A tyrosine on a strand of the target, a bacterial RelE/ParE family toxin, offers its aromatic ring at this site, with a leucine beside it and a polar loop and short helical stretches nearby. The binder facing it is a nanobody, numbered sequentially along its chain. Nothing here was measured: every structure and every effect on binding comes from prediction.

Target: MVFIETSVFTRQIIELLDDDEYQALQTELMINPAKGDLIKEGGGIRKVRCAAKGKGKSGGIRVIYYWLCEDGQILMLLAYPKSAQDNLTDQQTAVLRNLVKDLSHHGSHLVR

Starting nanobody: EVQLVESGGGLVQAGGSLRLSCVASGIDLSNATIAWYRQPPGNERDWVATINPEKTKYADSVKGRFTVSRDNAKNTLYLQMNSLEPEDTATYYCWDILLSIWGQGTLVTVSS

Here is the predicted structure of the unmutated complex.
Amino acid sequence: MVFIETSVFTRQIIELLDDDEYQALQTELMINPAKGDLIKEGGGIRKVRCAAKGKGKSGGIRVIYYWLCEDGQILMLLAYPKSAQDNLTDQQTAVLRNLVKDLSHHGSHLVR
Amino acid sequence: EVQLVESGGGLVQAGGSLRLSCVASGIDLSNATIAWYRQPPGNERDWVATINPEKTKYADSVKGRFTVSRDNAKNTLYLQMNSLEPEDTATYYCWDILLSIWGQGTLVTVSS
Repeated sequence: MVFIETSVFTRQIIELLDDDEYQALQTELMINPAKGDLIKEGGGIRKVRCAAKGKGKSGGIRVIYYWLCEDGQILMLLAYPKSAQDNLTDQQTAVLRNLVKDLSHHGSHLVR
Repeated sequence: EVQLVESGGGLVQAGGSLRLSCVASGIDLSNATIAWYRQPPGNERDWVATINPEKTKYADSVKGRFTVSRDNAKNTLYLQMNSLEPEDTATYYCWDILLSIWGQGTLVTVSS
């Protein structure tokens, strides 16, 4: 299982989770890549909830990802605090759906 | 290039009011999800409020005292802060969730 991060996700996750918390999230997704709920009209993107207690108890975060099961890859797309927003807007969903189309076409080449 | 620029901070007495501005360039705020955060001296950033086309949401600590509004013609977000308390002293930032970009911040100091 390979994790591929967008540059946006990389900047966000550093601020939201400590290393141990992020490793735990990755382990959960390796065991069950379908853990997150499918986002309506998201083209296969999923939302998973994650506790974030190591960085000042900021509460929960939301992680948006896409599982390329045929390639054994997980695209980590976006992370944000639950306090700021729970669900994606329709426009955010459309942006991420289009990004997933592009990344899945080039999935193994996009690390940032 | 996308930028968010905060302004309107300053020194104010407890019980006073300020209005902060967040001017965006390179993105259209009418459809964006933007959050206000604040960083008290020596502390982590705290969520204050979020606005998107569907709704506005406030942290409990500021509810009823702070109001977020948007002027789409000026591509500007406002944070009206009333009944200010010394605990509101912080650098205030606006933040775009999808692009993960921050403004430079504007300092608000509330004296007792």

In the starting model, the binder's CDR3 lies against target residues L78, Y80, Q92 and V95, and its backbone hydrogen-bonds to R11 and Q12. CDR1, CDR2 and framework residue W47 meet the target between S83 and Q92. Each mutant is made from the running best, initially this design, and compared with it.

## N52I

Here's what N52I does to this binder: it lowers predicted affinity. N52, in CDR2, rests against target T89. The mutant has no reliable pose, so its contacts are unknown, but a branched hydrocarbon may suit this polar loop less well than an amide does.

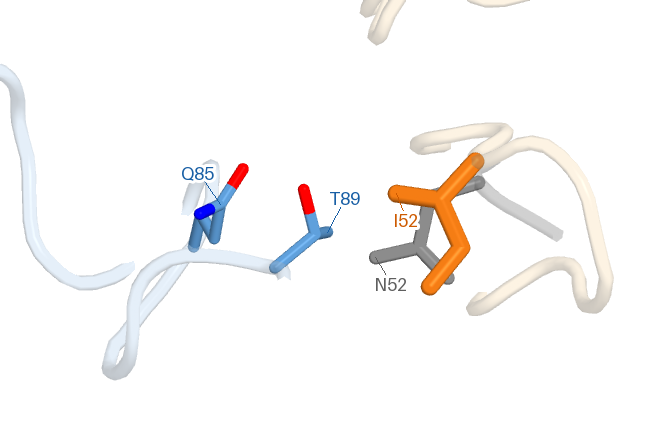
N52I is shown near Q85 and T89, with the old side chain gray, the new one orange and target residues blue. Each close-up shows one of several predicted models, with close polar atoms joined by dashes; the description keeps to bonds found in a majority of the models.

## T33M

Engineered into the running best, the T33M mutation loosens predicted binding. T33, in CDR1, hydrogen-bonds to target Q85 and Q92. Methionine is longer and has no hydroxyl, which plausibly explains why the model cannot place this mutant with confidence.

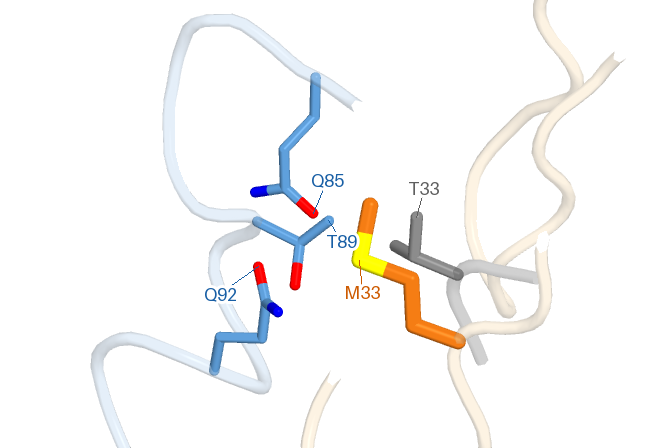
T33M is shown with target Q85, T89 and Q92.

## N31I/K57L

Computed affinity after N31I/K57L stands below that of the running best. N31, in CDR1, touches target Q91, and K57, in CDR2, hydrogen-bonds to the backbone of S83. Leucine's side chain cannot make that bond, but with two changes and an uncertain pose, the loss cannot be assigned to either.

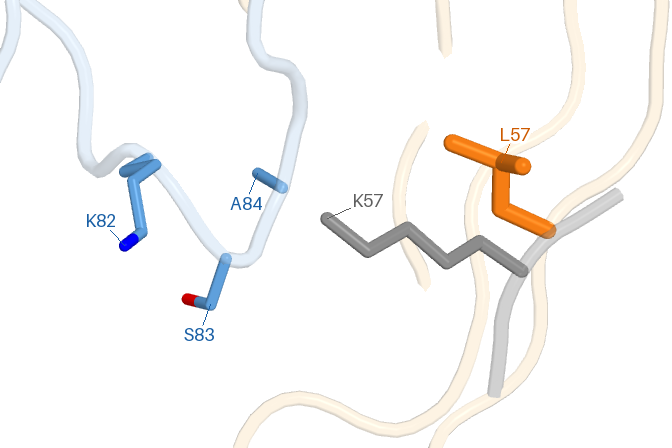
K57L is shown with target K82, S83 and A84.

## K57R

Where K57R is made, this binder's predicted affinity slips, and no dependable pose emerges. Arginine keeps the positive charge and could in principle bond to the backbone of target S83 as lysine does, so the contacts do not explain the result.

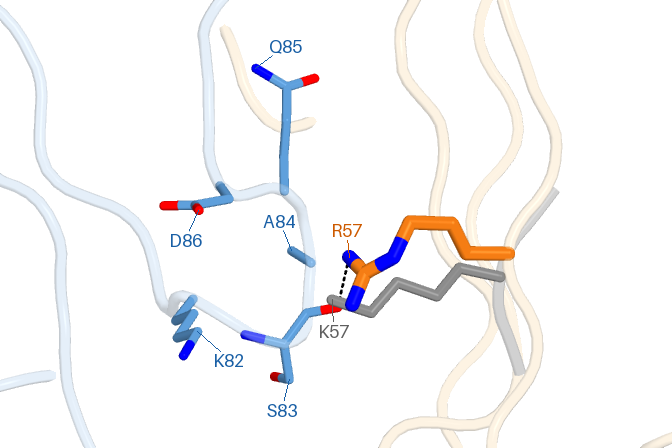
K57R is shown beside target residues K82 through D86.

## T50V/S100T

T50V/S100T, when placed in the running best, shifts modelled binding unfavorably and leaves the pose unresolved. T50, in CDR2, lies against target A84 and hydrogen-bonds to its backbone, while S100, in CDR3, touches Q12. Valine has threonine's shape without its hydroxyl, making that bond a possible casualty, though S100T may also contribute.

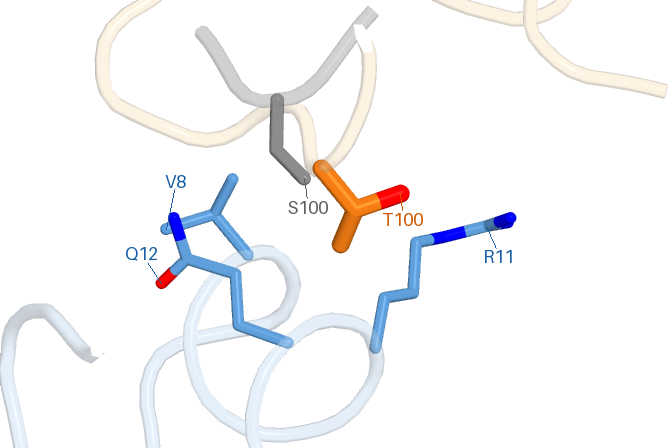
S100T is shown with target V8, R11 and Q12.

## L98I/S100R

Here's what L98I/S100R does to this binder: it lowers expected affinity. L98, in CDR3, nestles against target L78, Q92 and V95. The mutant moves its branch point and also puts a long cation at position 100, near target R11. Either could be unwelcome, and there is no trustworthy pose to decide between them.

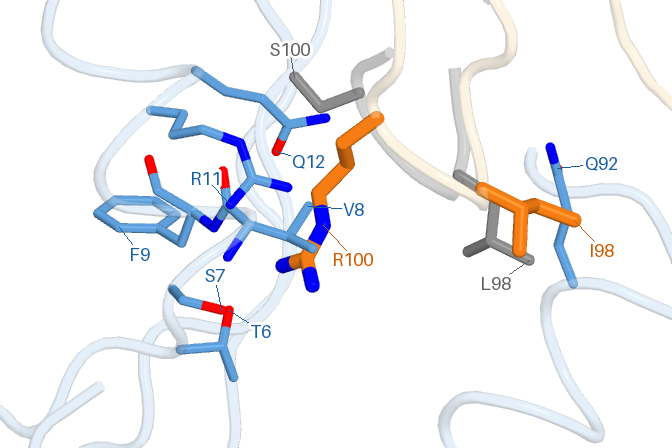
L98I/S100R is laid onto the earlier design's pose, near target V8, R11, Q12 and Q92.

## L98I

Engineered into the running best alone, L98I loosens predicted binding, again without a settled pose. Isoleucine is as hydrophobic as leucine but branches next to the backbone. The patch formed by target L78, Q92 and V95 therefore seems sensitive to shape.

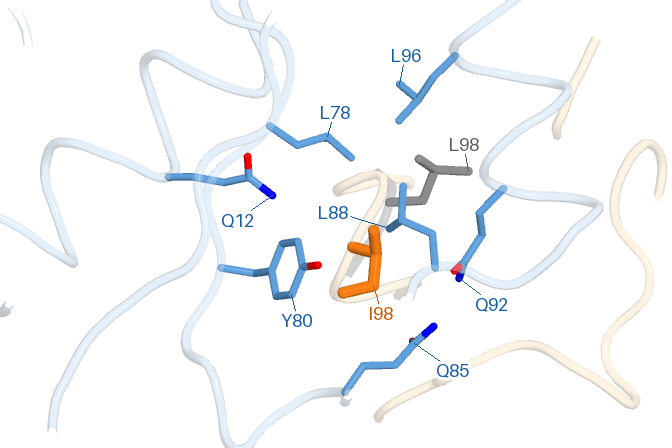
L98I is shown among target residues including L78, Y80, Q92 and L96.

## N31S/S100Y

Modelled affinity after N31S/S100Y stands below that of the running best. The side chain facing target Q91 shrinks, and the one facing Q12 becomes a large ring. The complex is too uncertain to show which change matters.

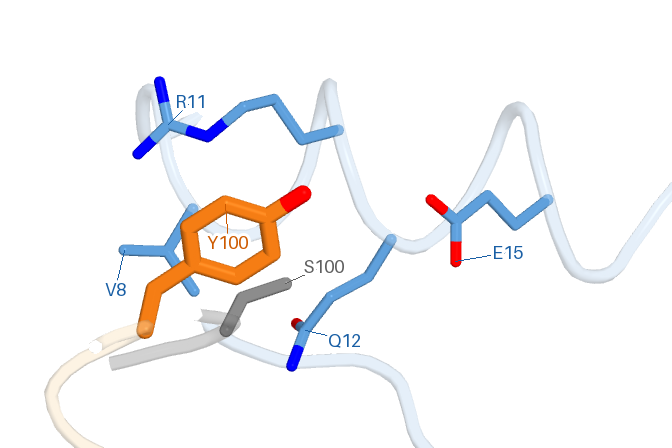
S100Y is shown with target V8, R11, Q12 and E15.

## N31F

Where N31F is made, predicted affinity slips and the binder's position becomes unclear. Asparagine meets only target Q91 here, and a rigid phenyl ring may be too bulky for that modest contact.

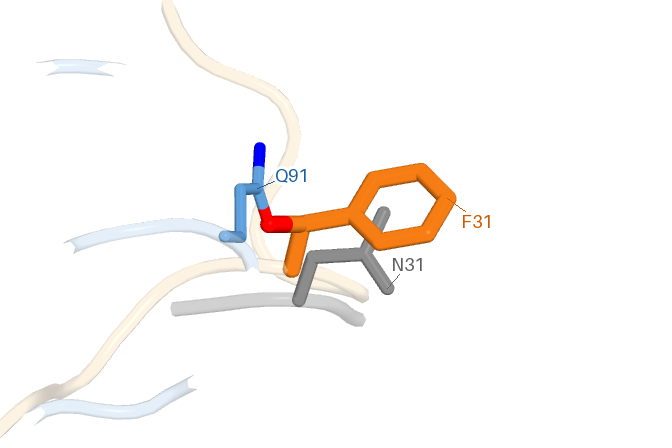
N31F is shown with target Q91.

## K57R/L99F

K57R/L99F, when placed in the running best, leaves computed binding about where it was. R57 keeps the bond to the backbone of target S83, so arginine can serve here despite its earlier result alone. F99, in CDR3, bonds to target R11 through its backbone just as L99 does, an interaction that needs no particular side chain. Neither change is kept.

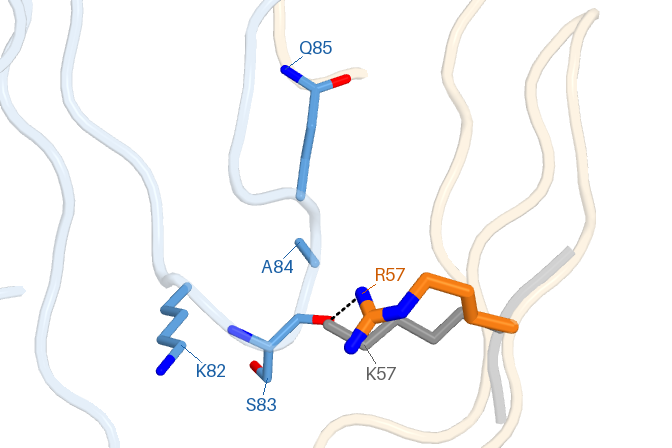
K57R is shown with target K82, S83, A84 and Q85.

## I97L

Here's what I97L does to this binder: it raises predicted affinity by a large margin. I97, in CDR3, lies against target Y80, A84 and Q85, and its backbone bonds to Q12. Leucine keeps that bond and the contacts with Y80 and Q85, but trades A84 for L78. Branching farther from the backbone probably lets it fit the hydrophobic strand more fully. This mutant becomes the running best.

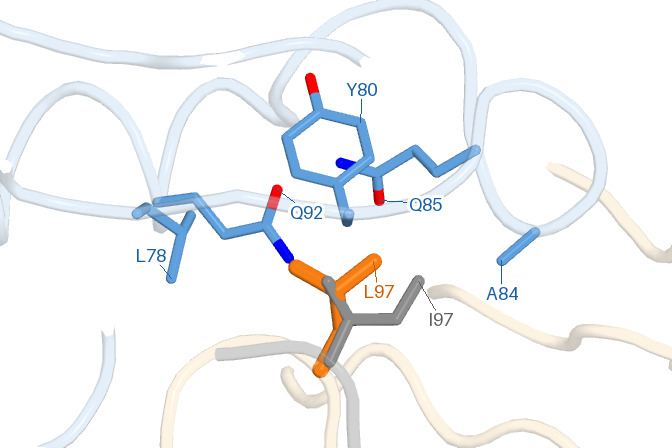
I97L is shown with target L78, Y80, A84, Q85 and Q92.

## L98M

Engineered into the running best, the L98M mutation tightens modelled binding. Methionine retains leucine's contacts with target L78, Q92 and V95 and extends to L96, while binder E54 in CDR2 settles against T89. A flexible, unbranched chain appears to follow this surface well, in contrast to isoleucine. L98M is carried forward.

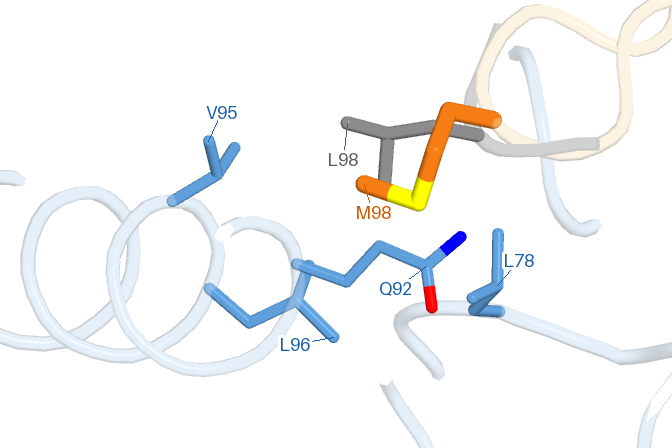
L98M is shown with target L78, Q92, V95 and L96.

## N31H/L97V

Predicted affinity after N31H/L97V stands far below that of the running best. H31 only grazes target Q91. V97 keeps the backbone bond to Q12 and the contact with Y80 but loses L78 and Q85. Elsewhere, binder W95 meets P81 and E54 leaves T89. Both changed positions lose contact, so this mutant alone cannot apportion the effect.

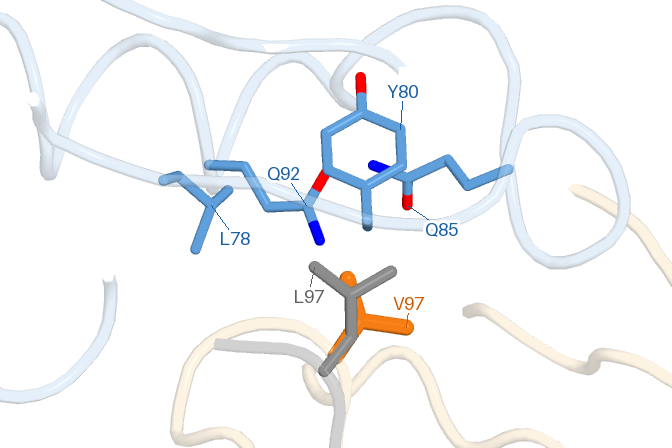
L97V is shown with target L78, Y80, Q85 and Q92.

## T50R/L99F

Where T50R/L99F is made, computed affinity falls steeply and no credible pose remains. Arginine replaces the small threonine that bonds to the backbone of target A84, and may crowd that spot. L99F was tolerated alongside K57R, which casts suspicion on T50R without isolating it.

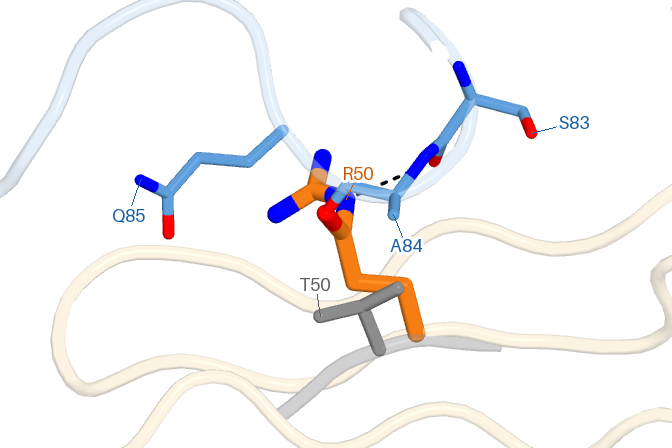
T50R is shown with target S83, A84 and Q85.

## L97V

L97V, when placed in the running best by itself, shifts predicted binding very unfavorably. Valine again holds target Q12 and Y80 but loses L78 and Q85, so a large loss does not require N31H. With the backbone bond common to valine, isoleucine and leucine, their differences most likely reflect side-chain reach and shape.

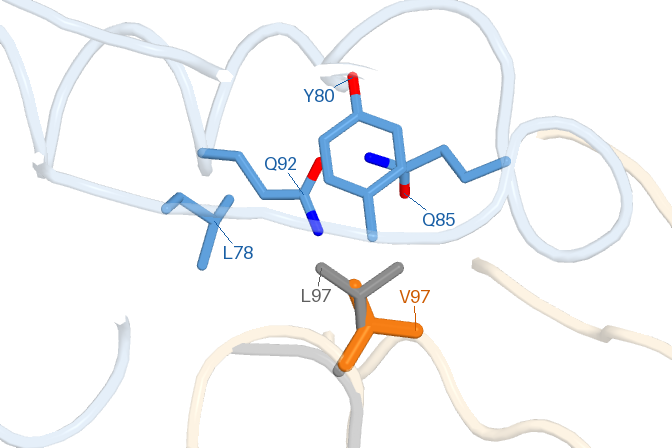
L97V on its own is shown with target L78, Y80, Q85 and Q92.

## N31I/L99T

Here's what N31I/L99T does to this binder: it raises expected affinity. I31 still touches target Q91, and T99 keeps the backbone bond to R11. Binder T33 now also lies against Q85, while M98 loses L96. These small shifts do not clearly explain the gain or credit either change. Both are kept, including N31I, which earlier fared poorly alongside K57L.

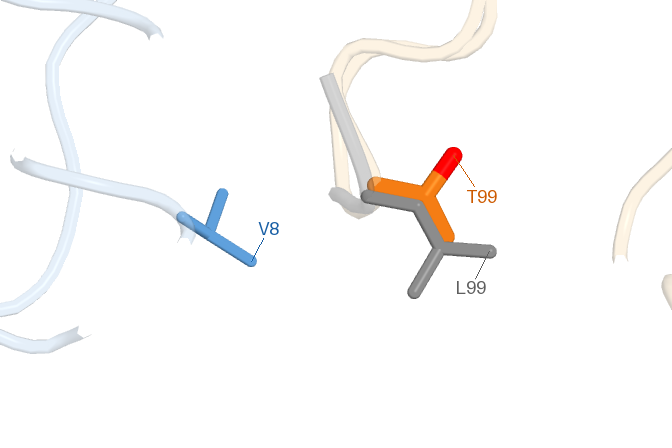
L99T is shown with target V8.

## K55E/S100N

Engineered into the running best, K55E/S100N tightens predicted binding. Position 55, in CDR2, has no lasting target contact with either charge, and N100 touches target Q12 as serine does. Binder E54 gains a hydrogen bond to the backbone of D90. The charge reversal next door might reposition it, but the two changes are not tested separately. Both are carried forward.

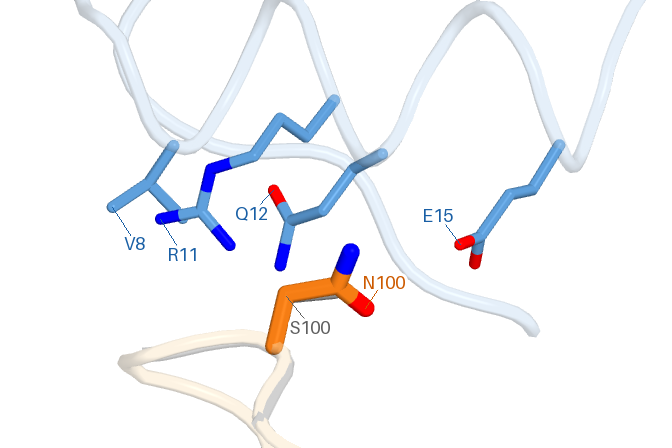
S100N is shown with target V8, R11, Q12 and E15.

## P53Y/E54H

Modelled affinity after P53Y/E54H stands below that of the running best. P53, in CDR2, makes no steady contact, and Y53 merely brushes target Q91. H54 removes the like-charge pairing with D90, but also gives up the bond to its backbone and the contact with T89. Binder N52 loses a hydrogen bond it has by now formed with Q85. Those losses, perhaps helped by removing the proline's restraint on the loop, seem to outweigh any relief from repulsion.

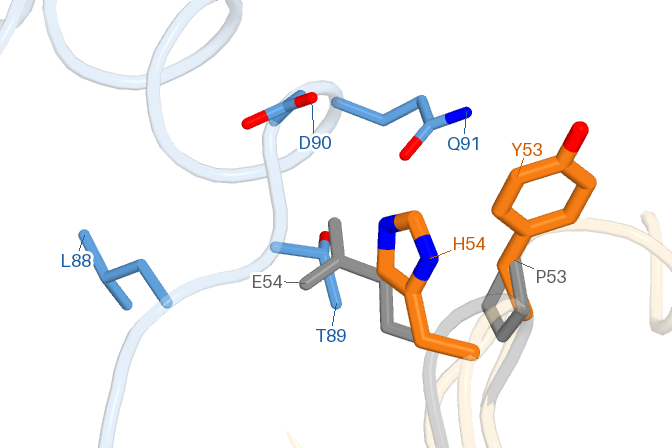
P53Y/E54H is shown with target L88, T89, D90 and Q91.

## T33S/T50D

Where T33S/T50D is made, predicted affinity drops sharply and the model finds no secure pose. Serine keeps a hydroxyl for target Q85 and Q92 but lacks threonine's methyl group. Aspartate brings a negative charge beside the backbone of A84 and cannot normally donate a hydrogen bond. Either change could be responsible.

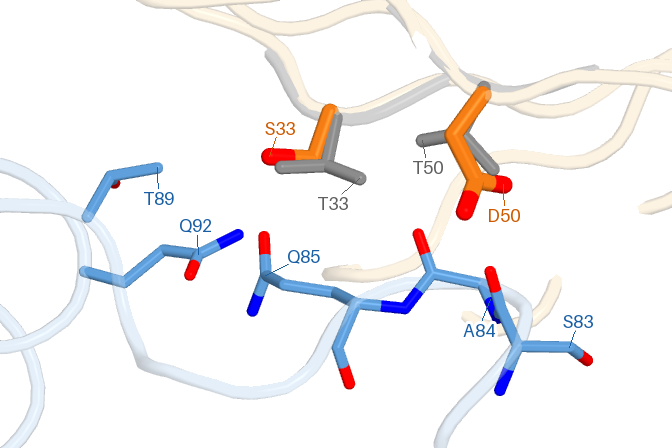
T33S/T50D is laid onto the earlier design's pose, with target S83, A84, Q85, T89 and Q92.

## The design and its target

The best design overall carries N31I/K55E/L97L-position leucine in place of isoleucine, together with L98M/L99T/S100N; in full, N31I/K55E/I97L/L98M/L99T/S100N. It has a confidently modelled interface and is predicted to bind far better than the start.

Final nanobody: EVQLVESGGGLVQAGGSLRLSCVASGIDLSIATIAWYRQPPGNERDWVATINPEETKYADSVKGRFTVSRDNAKNTLYLQMNSLEPEDTATYYCWDLMTNIWGQGTLVTVSS

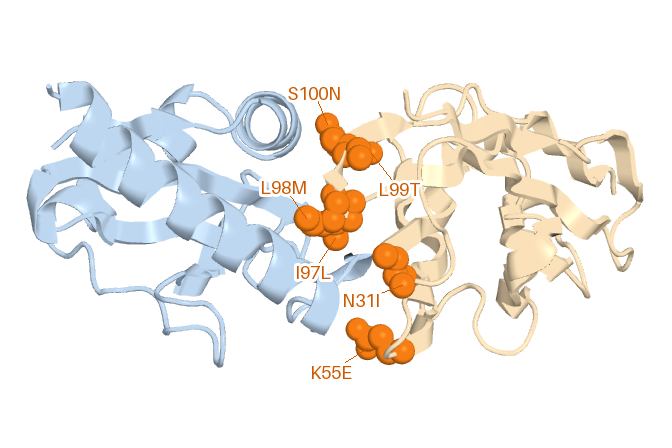
The final complex is shown with the target pale blue, the binder pale orange and the side chains that differ from the start as orange spheres.

The predictions favor hydrophobic side chains with reach at the center of CDR3: leucine at binder position 97, against target L78, Y80 and Q85, and methionine at 98, against L78, Q92 and V95. They disfavor isoleucine at both positions and valine at 97, all branched next to the backbone. The backbone at 97 and 99 holds target Q12 and R11, and position 99 accepts quite different side chains.

Around that center, the predictions favor keeping the polar contacts: binder T33 with target Q85 and Q92, T50 with A84, N52 with Q85 and T89, E54 with T89 and the backbone of D90, and K57 with the backbone of K82 and S83. Binder W47 and W95 add aromatic contact at A84. I31, E55, T99 and N100 are favored only as the pairs in which they arrived. Hydrophobic replacements at 33 and 52 and an aromatic ring at 31 are best avoided, as is replacing T50, although that position was only ever changed together with another.